Researcher: The target is ribosomal protein S18 acetylase RimI from Marinococcus.

Target sequence: MIRLVQEEDYEAVRRVAELTWEHTYKNLIPARTREAFIDAAYSKKMFDVKRGESIFLAAVTESVLIGYINVLQQEEAELAALYVLPEYQRAGWGQKLFDAGMEYISAEKKTVTVYVEEGNTRAEAFYEKQGFRETERFTEMFMATPLKTIKMERGLPR

Starting minibinder: PFLRFFKRLARQAKQNFSKEDALRLLGDLRDRFLDFVENQDDISEQARAQVQKGANILQSNYEEVQ

The two are predicted to dock like this:
Amino acid sequence: MIRLVQEEDYEAVRRVAELTWEHTYKNLIPARTREAFIDAAYSKKMFDVKRGESIFLAAVTESVLIGYINVLQQEEAELAALYVLPEYQRAGWGQKLFDAGMEYISAEKKTVTVYVEEGNTRAEAFYEKQGFRETERFTEMFMATPLKTIKMERGLPR
Amino acid sequence: PFLRFFKRLARQAKQNFSKEDALRLLGDLRDRFLDFVENQDDISEQARAQVQKGANILQSNYEEVQ
Repeated sequence: MIRLVQEEDYEAVRRVAELTWEHTYKNLIPARTREAFIDAAYSKKMFDVKRGESIFLAAVTESVLIGYINVLQQEEAELAALYVLPEYQRAGWGQKLFDAGMEYISAEKKTVTVYVEEGNTRAEAFYEKQGFRETERFTEMFMATPLKTIKMERGLPR
Repeated sequence: PFLRFFKRLARQAKQNFSKEDALRLLGDLRDRFLDFVENQDDISEQARAQVQKGANILQSNYEEVQ
């Protein structure tokens, strides 16, 4: 099922984030740097901020949290995270999380943006299927390692 | 996406934490980051500048709010 992230979900959400970041960035960002970011972005305090200020939904099956979505709403909507544990991928959980997340977006928002690492073809294909289109590519150097990013955008229907 | 994640984190901390708590969170992250850079023997001048740029973004945003 898809539901709001609860206070009790803290450790499960953090674990999904840690595993997802390891999978995504292990060859791009050093482990100590990934750990520092996870400690800051998924501290208990920041977890509470996400619950209070953003669209923050969990995918749960057999009493196990197996994924989550986080959508930020500033001037426009930004899909900040959409993660599903690898063993639960290709079973429609990403689609369920995405659809639920989009339903929560405030009616006045006109677009939603997502940033995808270049080379992550599965993520690119998923968002293209949802109607996102690439609008920009850029590279940022981090510790002599290029981090290549694709900005993708989609209009929000009324 | 690293500098974007960093900018997003700084914004959320500014909006939701006291100034003291936001500075502690972001300062600790900055310090761990710079410590990693200092302990790496073969880091380019460009990479060092990017790390400093990230740290400066955090500090500048805090000062502008005060």

Modeller: All structures and binding outcomes here are computational predictions, and none has been measured.

Researcher: Round 1 makes P1F and L3R in the binder. Pro1 rests on target Thr149, and Leu3, in helix 1, on target Glu140. Say whether the pair raises predicted binding.

Modeller: It doesn't; predicted binding is flat, so the starting design remains the parent. Phe1 meets target Tyr25 and makes a backbone hydrogen bond to target Glu140, which Arg3 only grazes. The new contacts may simply offset the old.

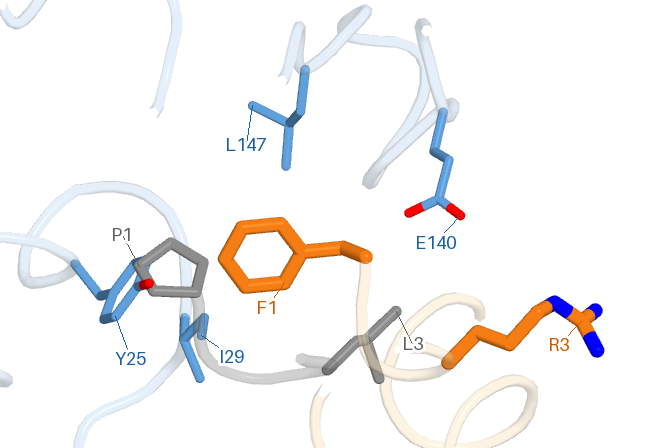
P1F and L3R near target Tyr25 and Glu140, with the old binder laid onto the new pose, old side chains gray, new ones orange and target residues blue. The close-ups each come from a single predicted structure, whose polar contacts are dashed; the discussion ignores those that don't recur across predictions.

Researcher: Round 2 makes R4M and F6V in helix 1. Arg4 forms a salt bridge with target Glu78 and leans on Tyr115, while Phe6 skims target Phe37. Do they reduce modelled affinity?

Modeller: No, they raise it greatly, and this becomes the parent. Met4 keeps target Tyr115 without the salt bridge, and Val6 settles against target Phe37. Binder Val51 also gains target Pro30, and binder Lys53 pairs with target Glu140. Smaller side chains may let the helices seat better, though neither mutation can be credited alone.

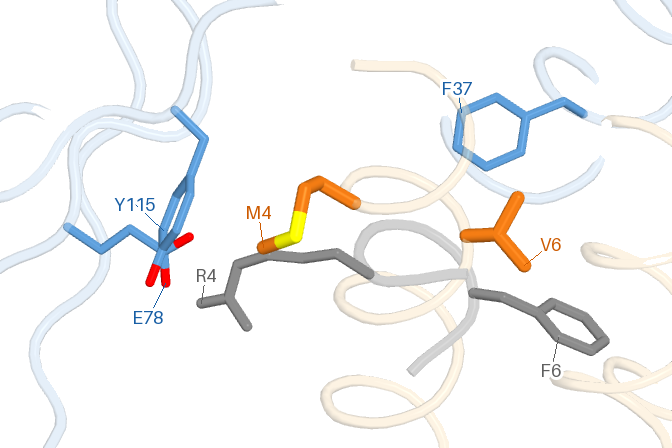
R4M and F6V with target Phe37, Glu78 and Tyr115.

Researcher: Round 3 tries P1T and R32Y. Pro1 now lies against target Tyr115, Val116, Glu117 and Thr149. Arg32, in helix 2, touches target Ala36 and forms a salt bridge with Asp39. Is predicted binding better?

Modeller: No, it is far worse. Thr1 gives up target Tyr115 and makes a backbone hydrogen bond to Tyr25. Tyr32 keeps target Ala36 but cannot pair charges with Asp39, and binder Lys53 loses its bridge too. Those lost charge pairs are a plausible cause.

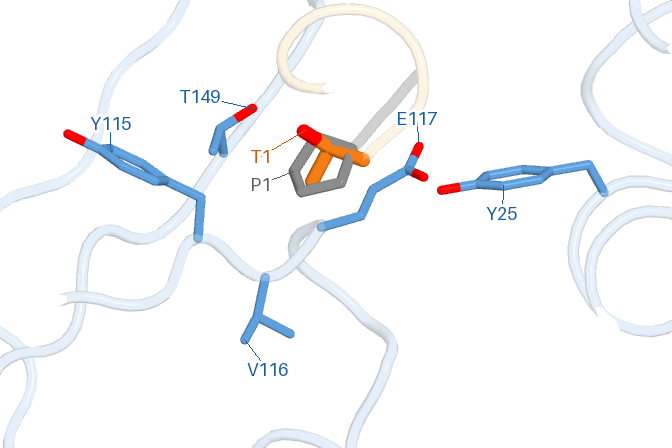
P1T with target Tyr25, Tyr115, Val116, Glu117 and Thr149.

Researcher: Round 4 puts F2I and R11P into helix 1. Phe2 nestles among target Trp21, Tyr25, Ile29 and Thr33, and Arg11 pairs with target Glu78. Does computed affinity fall?

Modeller: Yes, sharply. The binder cannot be placed reliably, so its new contacts are unknown. Isoleucine may fill the aromatic pocket poorly, and proline, lacking a backbone NH, may break the helix. Either could be enough.

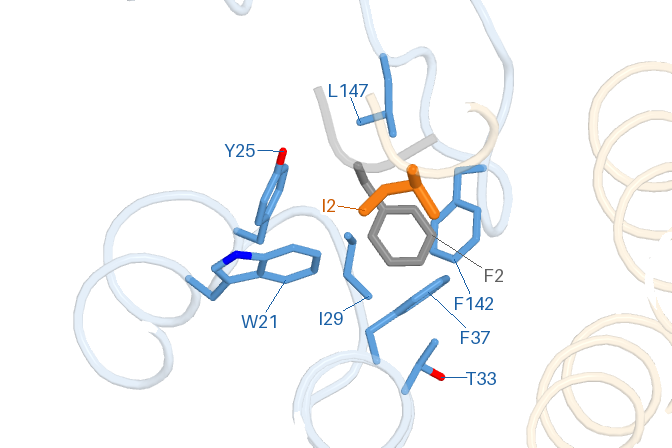
F2I with target Trp21, Tyr25, Ile29 and Thr33.

Researcher: Round 5 combines P1G and R24E. Pro1 sits along target Tyr115 to Glu117 and Thr149, while Arg24, in helix 2, has no lasting target contact. Say whether expected binding rises.

Modeller: It doesn't; it stays level, and the parent is kept. Gly1 only brushes target Glu117 and Thr149, which suggests that proline's packing is dispensable. Glu24 finds no steady partner either.

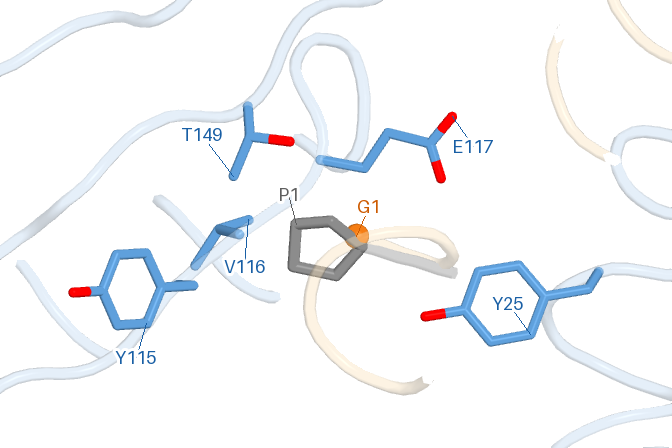
P1G with target Tyr115, Val116, Glu117 and Thr149.

Researcher: Round 6 makes F5I and E45D. Phe5, in helix 1, presses against target Trp21 and Phe37, and Glu45, in helix 3, hardly reaches target Thr145. Do they reduce predicted affinity?

Modeller: Yes, they reduce it. Both new residues keep the same neighbours, although binder Phe2 loses its backbone hydrogen bond to target Tyr25. Branched isoleucine may fit the aromatic rings less well, but the contacts don't settle the cause.

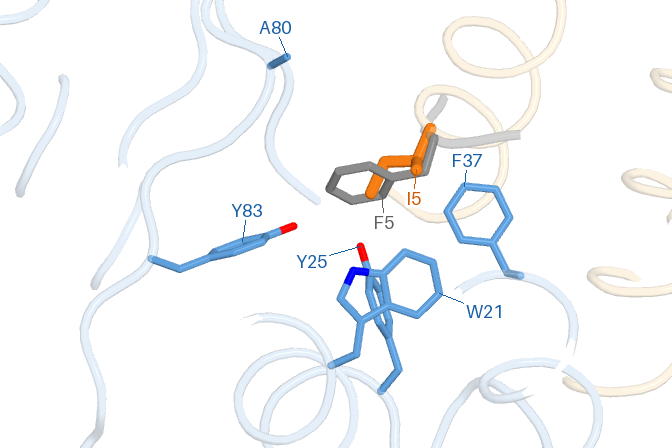
F5I with target Trp21, Tyr25 and Phe37.

Researcher: Round 7 pairs P1G with F5E. Pro1 still lies along the target strand around Val116, and Phe5 against target Trp21 and Phe37. Is the binder predicted to bind better?

Modeller: Yes, predicted binding goes up, and both mutations join the parent. Glu5 keeps both aromatic neighbours and adds a hydrogen bond to target Tyr83. Gly1 makes only faint contact, but binder Leu3 and Met4 gain backbone hydrogen bonds to target Glu117. Since P1G changed little alongside R24E, glutamate seems the likelier contributor, though a more flexible terminus may help.

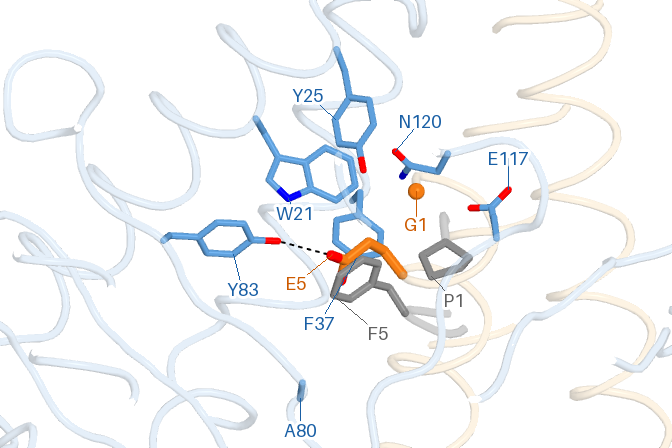
F5E and P1G with target Trp21, Phe37, Tyr83 and Glu117.

Researcher: Round 8 tries Q15N and F17I. Gln15, late in helix 1, grazes target Gln74, and Phe17, in the following loop, covers target Lys45, Met46 and Val49. Say whether they raise modelled binding.

Modeller: They don't; it is about the same, and neither is kept. Asn15 remains marginal, and Ile17 loses target Val49, while binder Leu25 picks up target Ala40 and Met46. A smaller hydrophobic residue seems adequate in this loop.

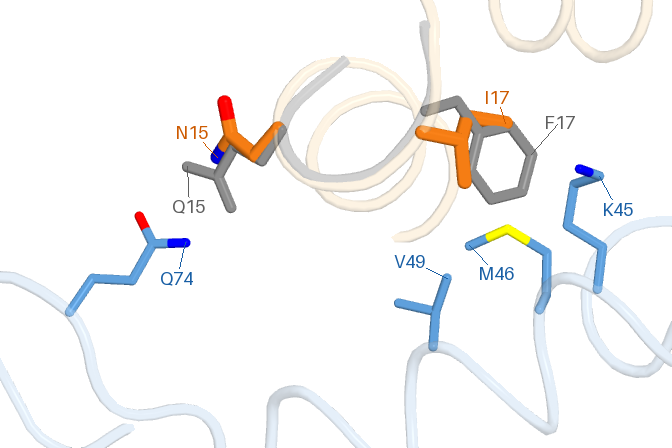
F17I and Q15N with target Lys45, Met46, Val49 and Gln74.

Researcher: Round 9 makes L3R and Q15T. Leu3 touches target Leu147 and Glu117, with a backbone hydrogen bond to the latter, and Gln15 skims target Gln74. Does expected affinity drop?

Modeller: Yes, it drops. Arg3 forms a salt bridge with target Glu117 and hydrogen bonds to Thr149 and the Leu147 backbone, while Thr15 stays peripheral. However, the backbone bonds from binder positions 3 and 4 disappear, as does binder Lys7's bridge to target Glu140. L3R was tolerated in round 1, before those backbone bonds existed, so it may now displace something more valuable than it adds.

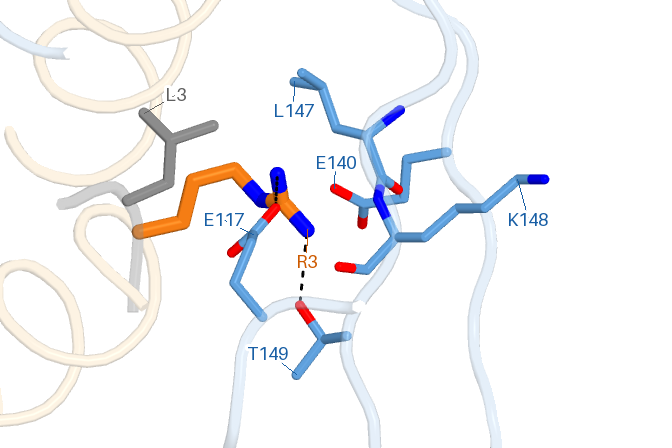
L3R with target Glu117, Glu140, Leu147 and Thr149.

Researcher: Round 10 brings R8K and Q50V. Arg8, in helix 1, contacts target Leu72 and Ala80, bridges to Glu78 and hydrogen bonds to the Ala80 backbone. Gln50, in helix 3, rests on target Ile29. Is computed binding stronger?

Modeller: No, it stays about the same, and so the parent stands. Lys8 keeps only the hydrogen bond, and Val50 still meets target Ile29. A long, positive donor reaching that backbone may be sufficient at position 8.

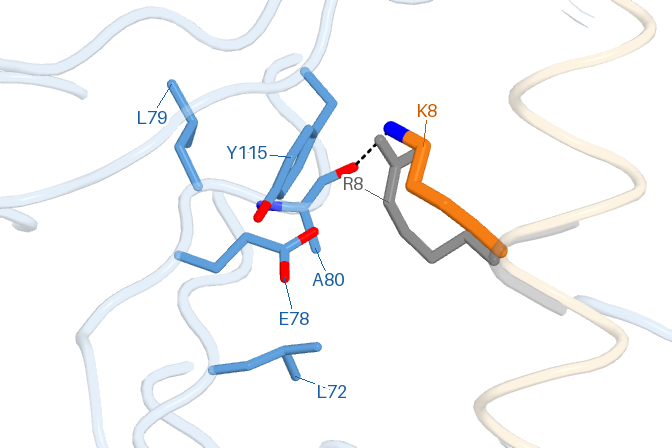
R8K with target Leu72, Glu78 and Ala80.

Researcher: Round 11 makes R11N and A47I. Arg11 has its salt bridge to target Glu78, and Ala47, in helix 3, sits on target Pro30. Do they reduce predicted affinity?

Modeller: No, they leave it roughly as is, and are not carried forward. Asn11 loses steady contact, while Ile47 stays on target Pro30. The bridge looks expendable, perhaps because binder Arg8 also pairs with that glutamate.

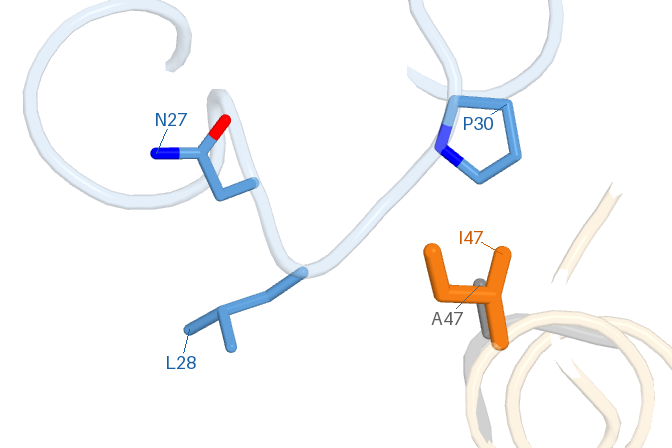
A47I with target Asn27, Leu28 and Pro30.

Researcher: Round 12 tries E5R and S60T. Glu5 lies against target Trp21 and Phe37 and hydrogen bonds to Tyr83. Ser60, in helix 3, touches target Phe142. Say whether modelled binding rises.

Modeller: It doesn't; it falls. Arg5 keeps the same partners, but Thr60 leaves target Phe142, and binder Leu3 and Met4 lose their backbone bonds to target Glu117. The longer, oppositely charged arginine may unseat the start of helix 1, though S60T could share the blame.

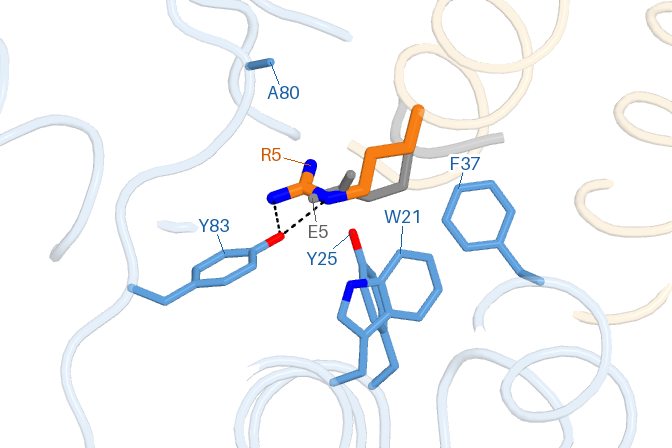
E5R with target Trp21, Phe37 and Tyr83.

Researcher: Round 13 combines F2Y and Q40E. Phe2 occupies the pocket of target Trp21, Tyr25, Ile29 and Thr33, and Gln40, in a binder loop, has no regular partner. Does predicted binding improve?

Modeller: No, it holds level, and the parent is unchanged. Tyr2 keeps the pocket apart from target Thr33 and adds a backbone hydrogen bond to Glu117. Glu40 just brushes target Arg32. The pocket appears to accept either aromatic ring.

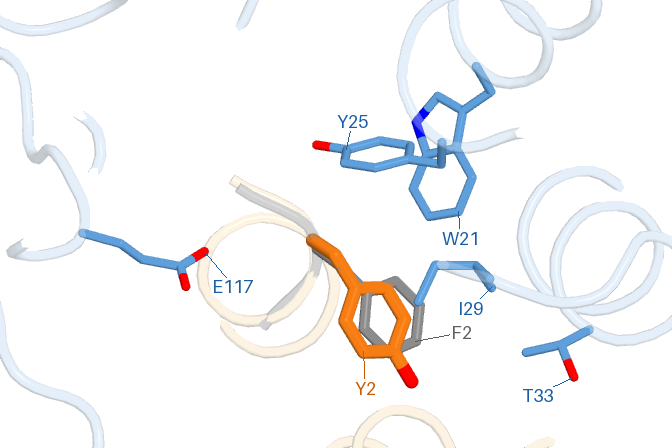
F2Y with target Trp21, Tyr25, Ile29, Thr33 and Glu117.

Researcher: Round 14 makes F2R and L29F. Phe2 sits in that same pocket, and Leu29, in helix 2, lies across target Ala36, Phe37 and Ala40. Do they lower computed affinity?

Modeller: Yes, by a large margin, and no trustworthy pose emerges. Burying arginine's charge in a hydrophobic pocket is probably costly, consistent with a preference for aromatics there. Phe29 might also crowd the target helix.

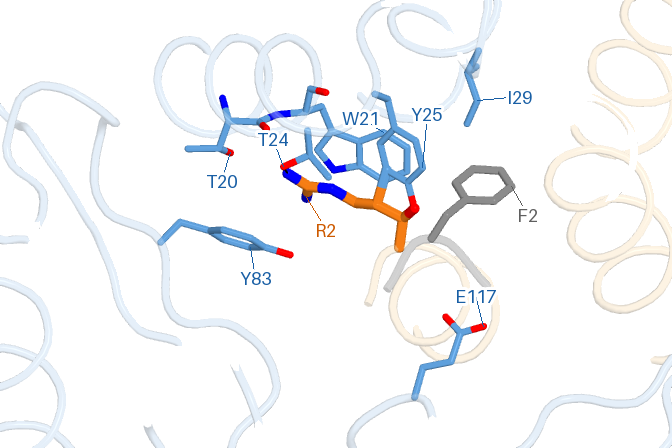
F2R with target Trp21, Tyr25, Ile29 and Tyr83.

Researcher: Round 15 puts L25P and D35E into helix 2. Leu25 lightly touches target Ala40 and Met46, and Asp35 has no stable target contact. Say whether they raise expected binding.

Modeller: They don't; they lower it. Neither new residue holds on to the target, and binder Arg8 slips off target Leu72. With so little direct contact at stake, distortion of the helix by proline is the likeliest explanation.

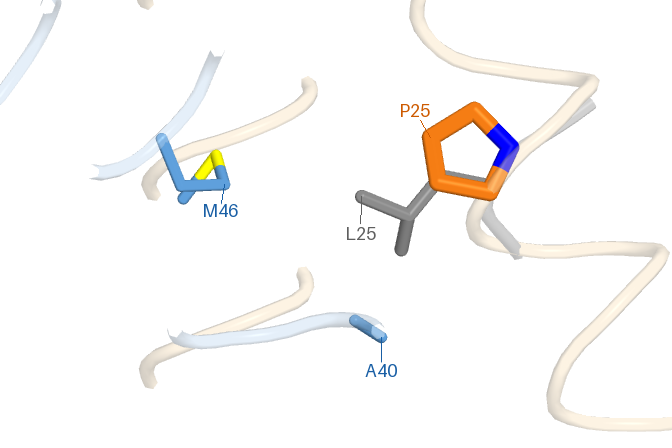
L25P with target Ala40 and Met46.

Researcher: Round 16 makes N16K and F36V. Asn16, ending helix 1, touches target Val49, and Phe36, in helix 2, covers target Arg32, Thr33 and Ala36. Is the binder predicted to bind better?

Modeller: Yes, predicted binding goes up, and both mutations are kept. Lys16 retains target Val49 and adds a salt bridge with Glu53, while Val36 rests against target Pro30 and Arg32. The added charge pair may help, as may the smaller side chain, but their effects aren't separated.

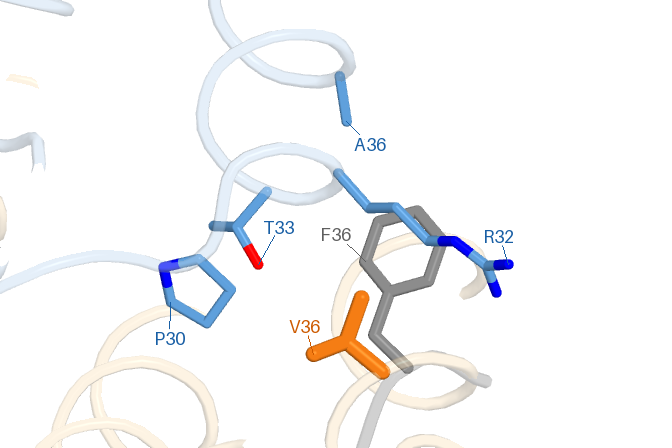
F36V with target Pro30, Arg32, Thr33 and Ala36.

Researcher: Which design is best overall?

Modeller: The round 16 design, carrying P1G, R4M, F5E, F6V, N16K and F36V. It is predicted to bind far better than the start, with a confidently modelled interface.

Final sequence: GFLMEVKRLARQAKQKFSKEDALRLLGDLRDRFLDVVENQDDISEQARAQVQKGANILQSNYEEVQ

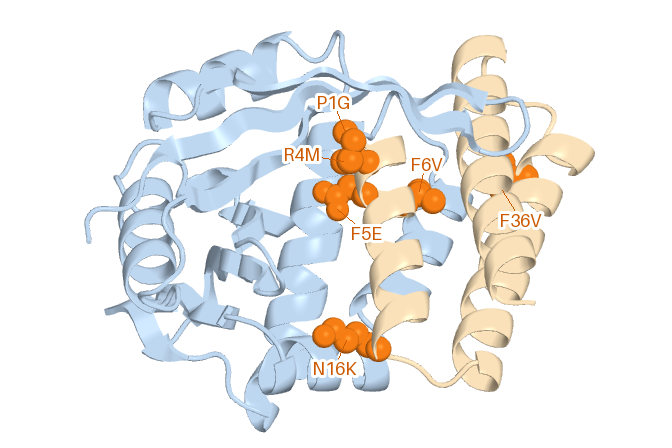
The whole final complex, with the target pale blue, the binder pale orange and side chains that differ from the start as orange spheres.

Researcher: What does this target want from a binder?

Modeller: The predictions favor an interface led by helix 1, although paired mutations make each preference an inference. Position 2 suits phenylalanine or tyrosine against target Trp21, Tyr25 and Ile29. Binder Leu3 and Met4 offer hydrophobic side chains to target Leu147 and backbone hydrogen bonds to Glu117. Glutamate fares best at position 5, reaching target Tyr83, and a compact valine suits position 6 beside target Phe37.

They also favor positive side chains facing the target's acids: binder Lys7 at Glu140, Arg8 at Glu78, Lys16 at Glu53 and Arg32 at Asp39. Modest hydrophobic residues appear sufficient at binder positions 17, 29 and 36, while positions 11, 47 and 50 tolerate some change.

The predictions argue against isoleucine or arginine at positions 2 and 5, tyrosine at 32, proline within the helices, and new side chain contacts that cost the backbone bonds to target Glu117.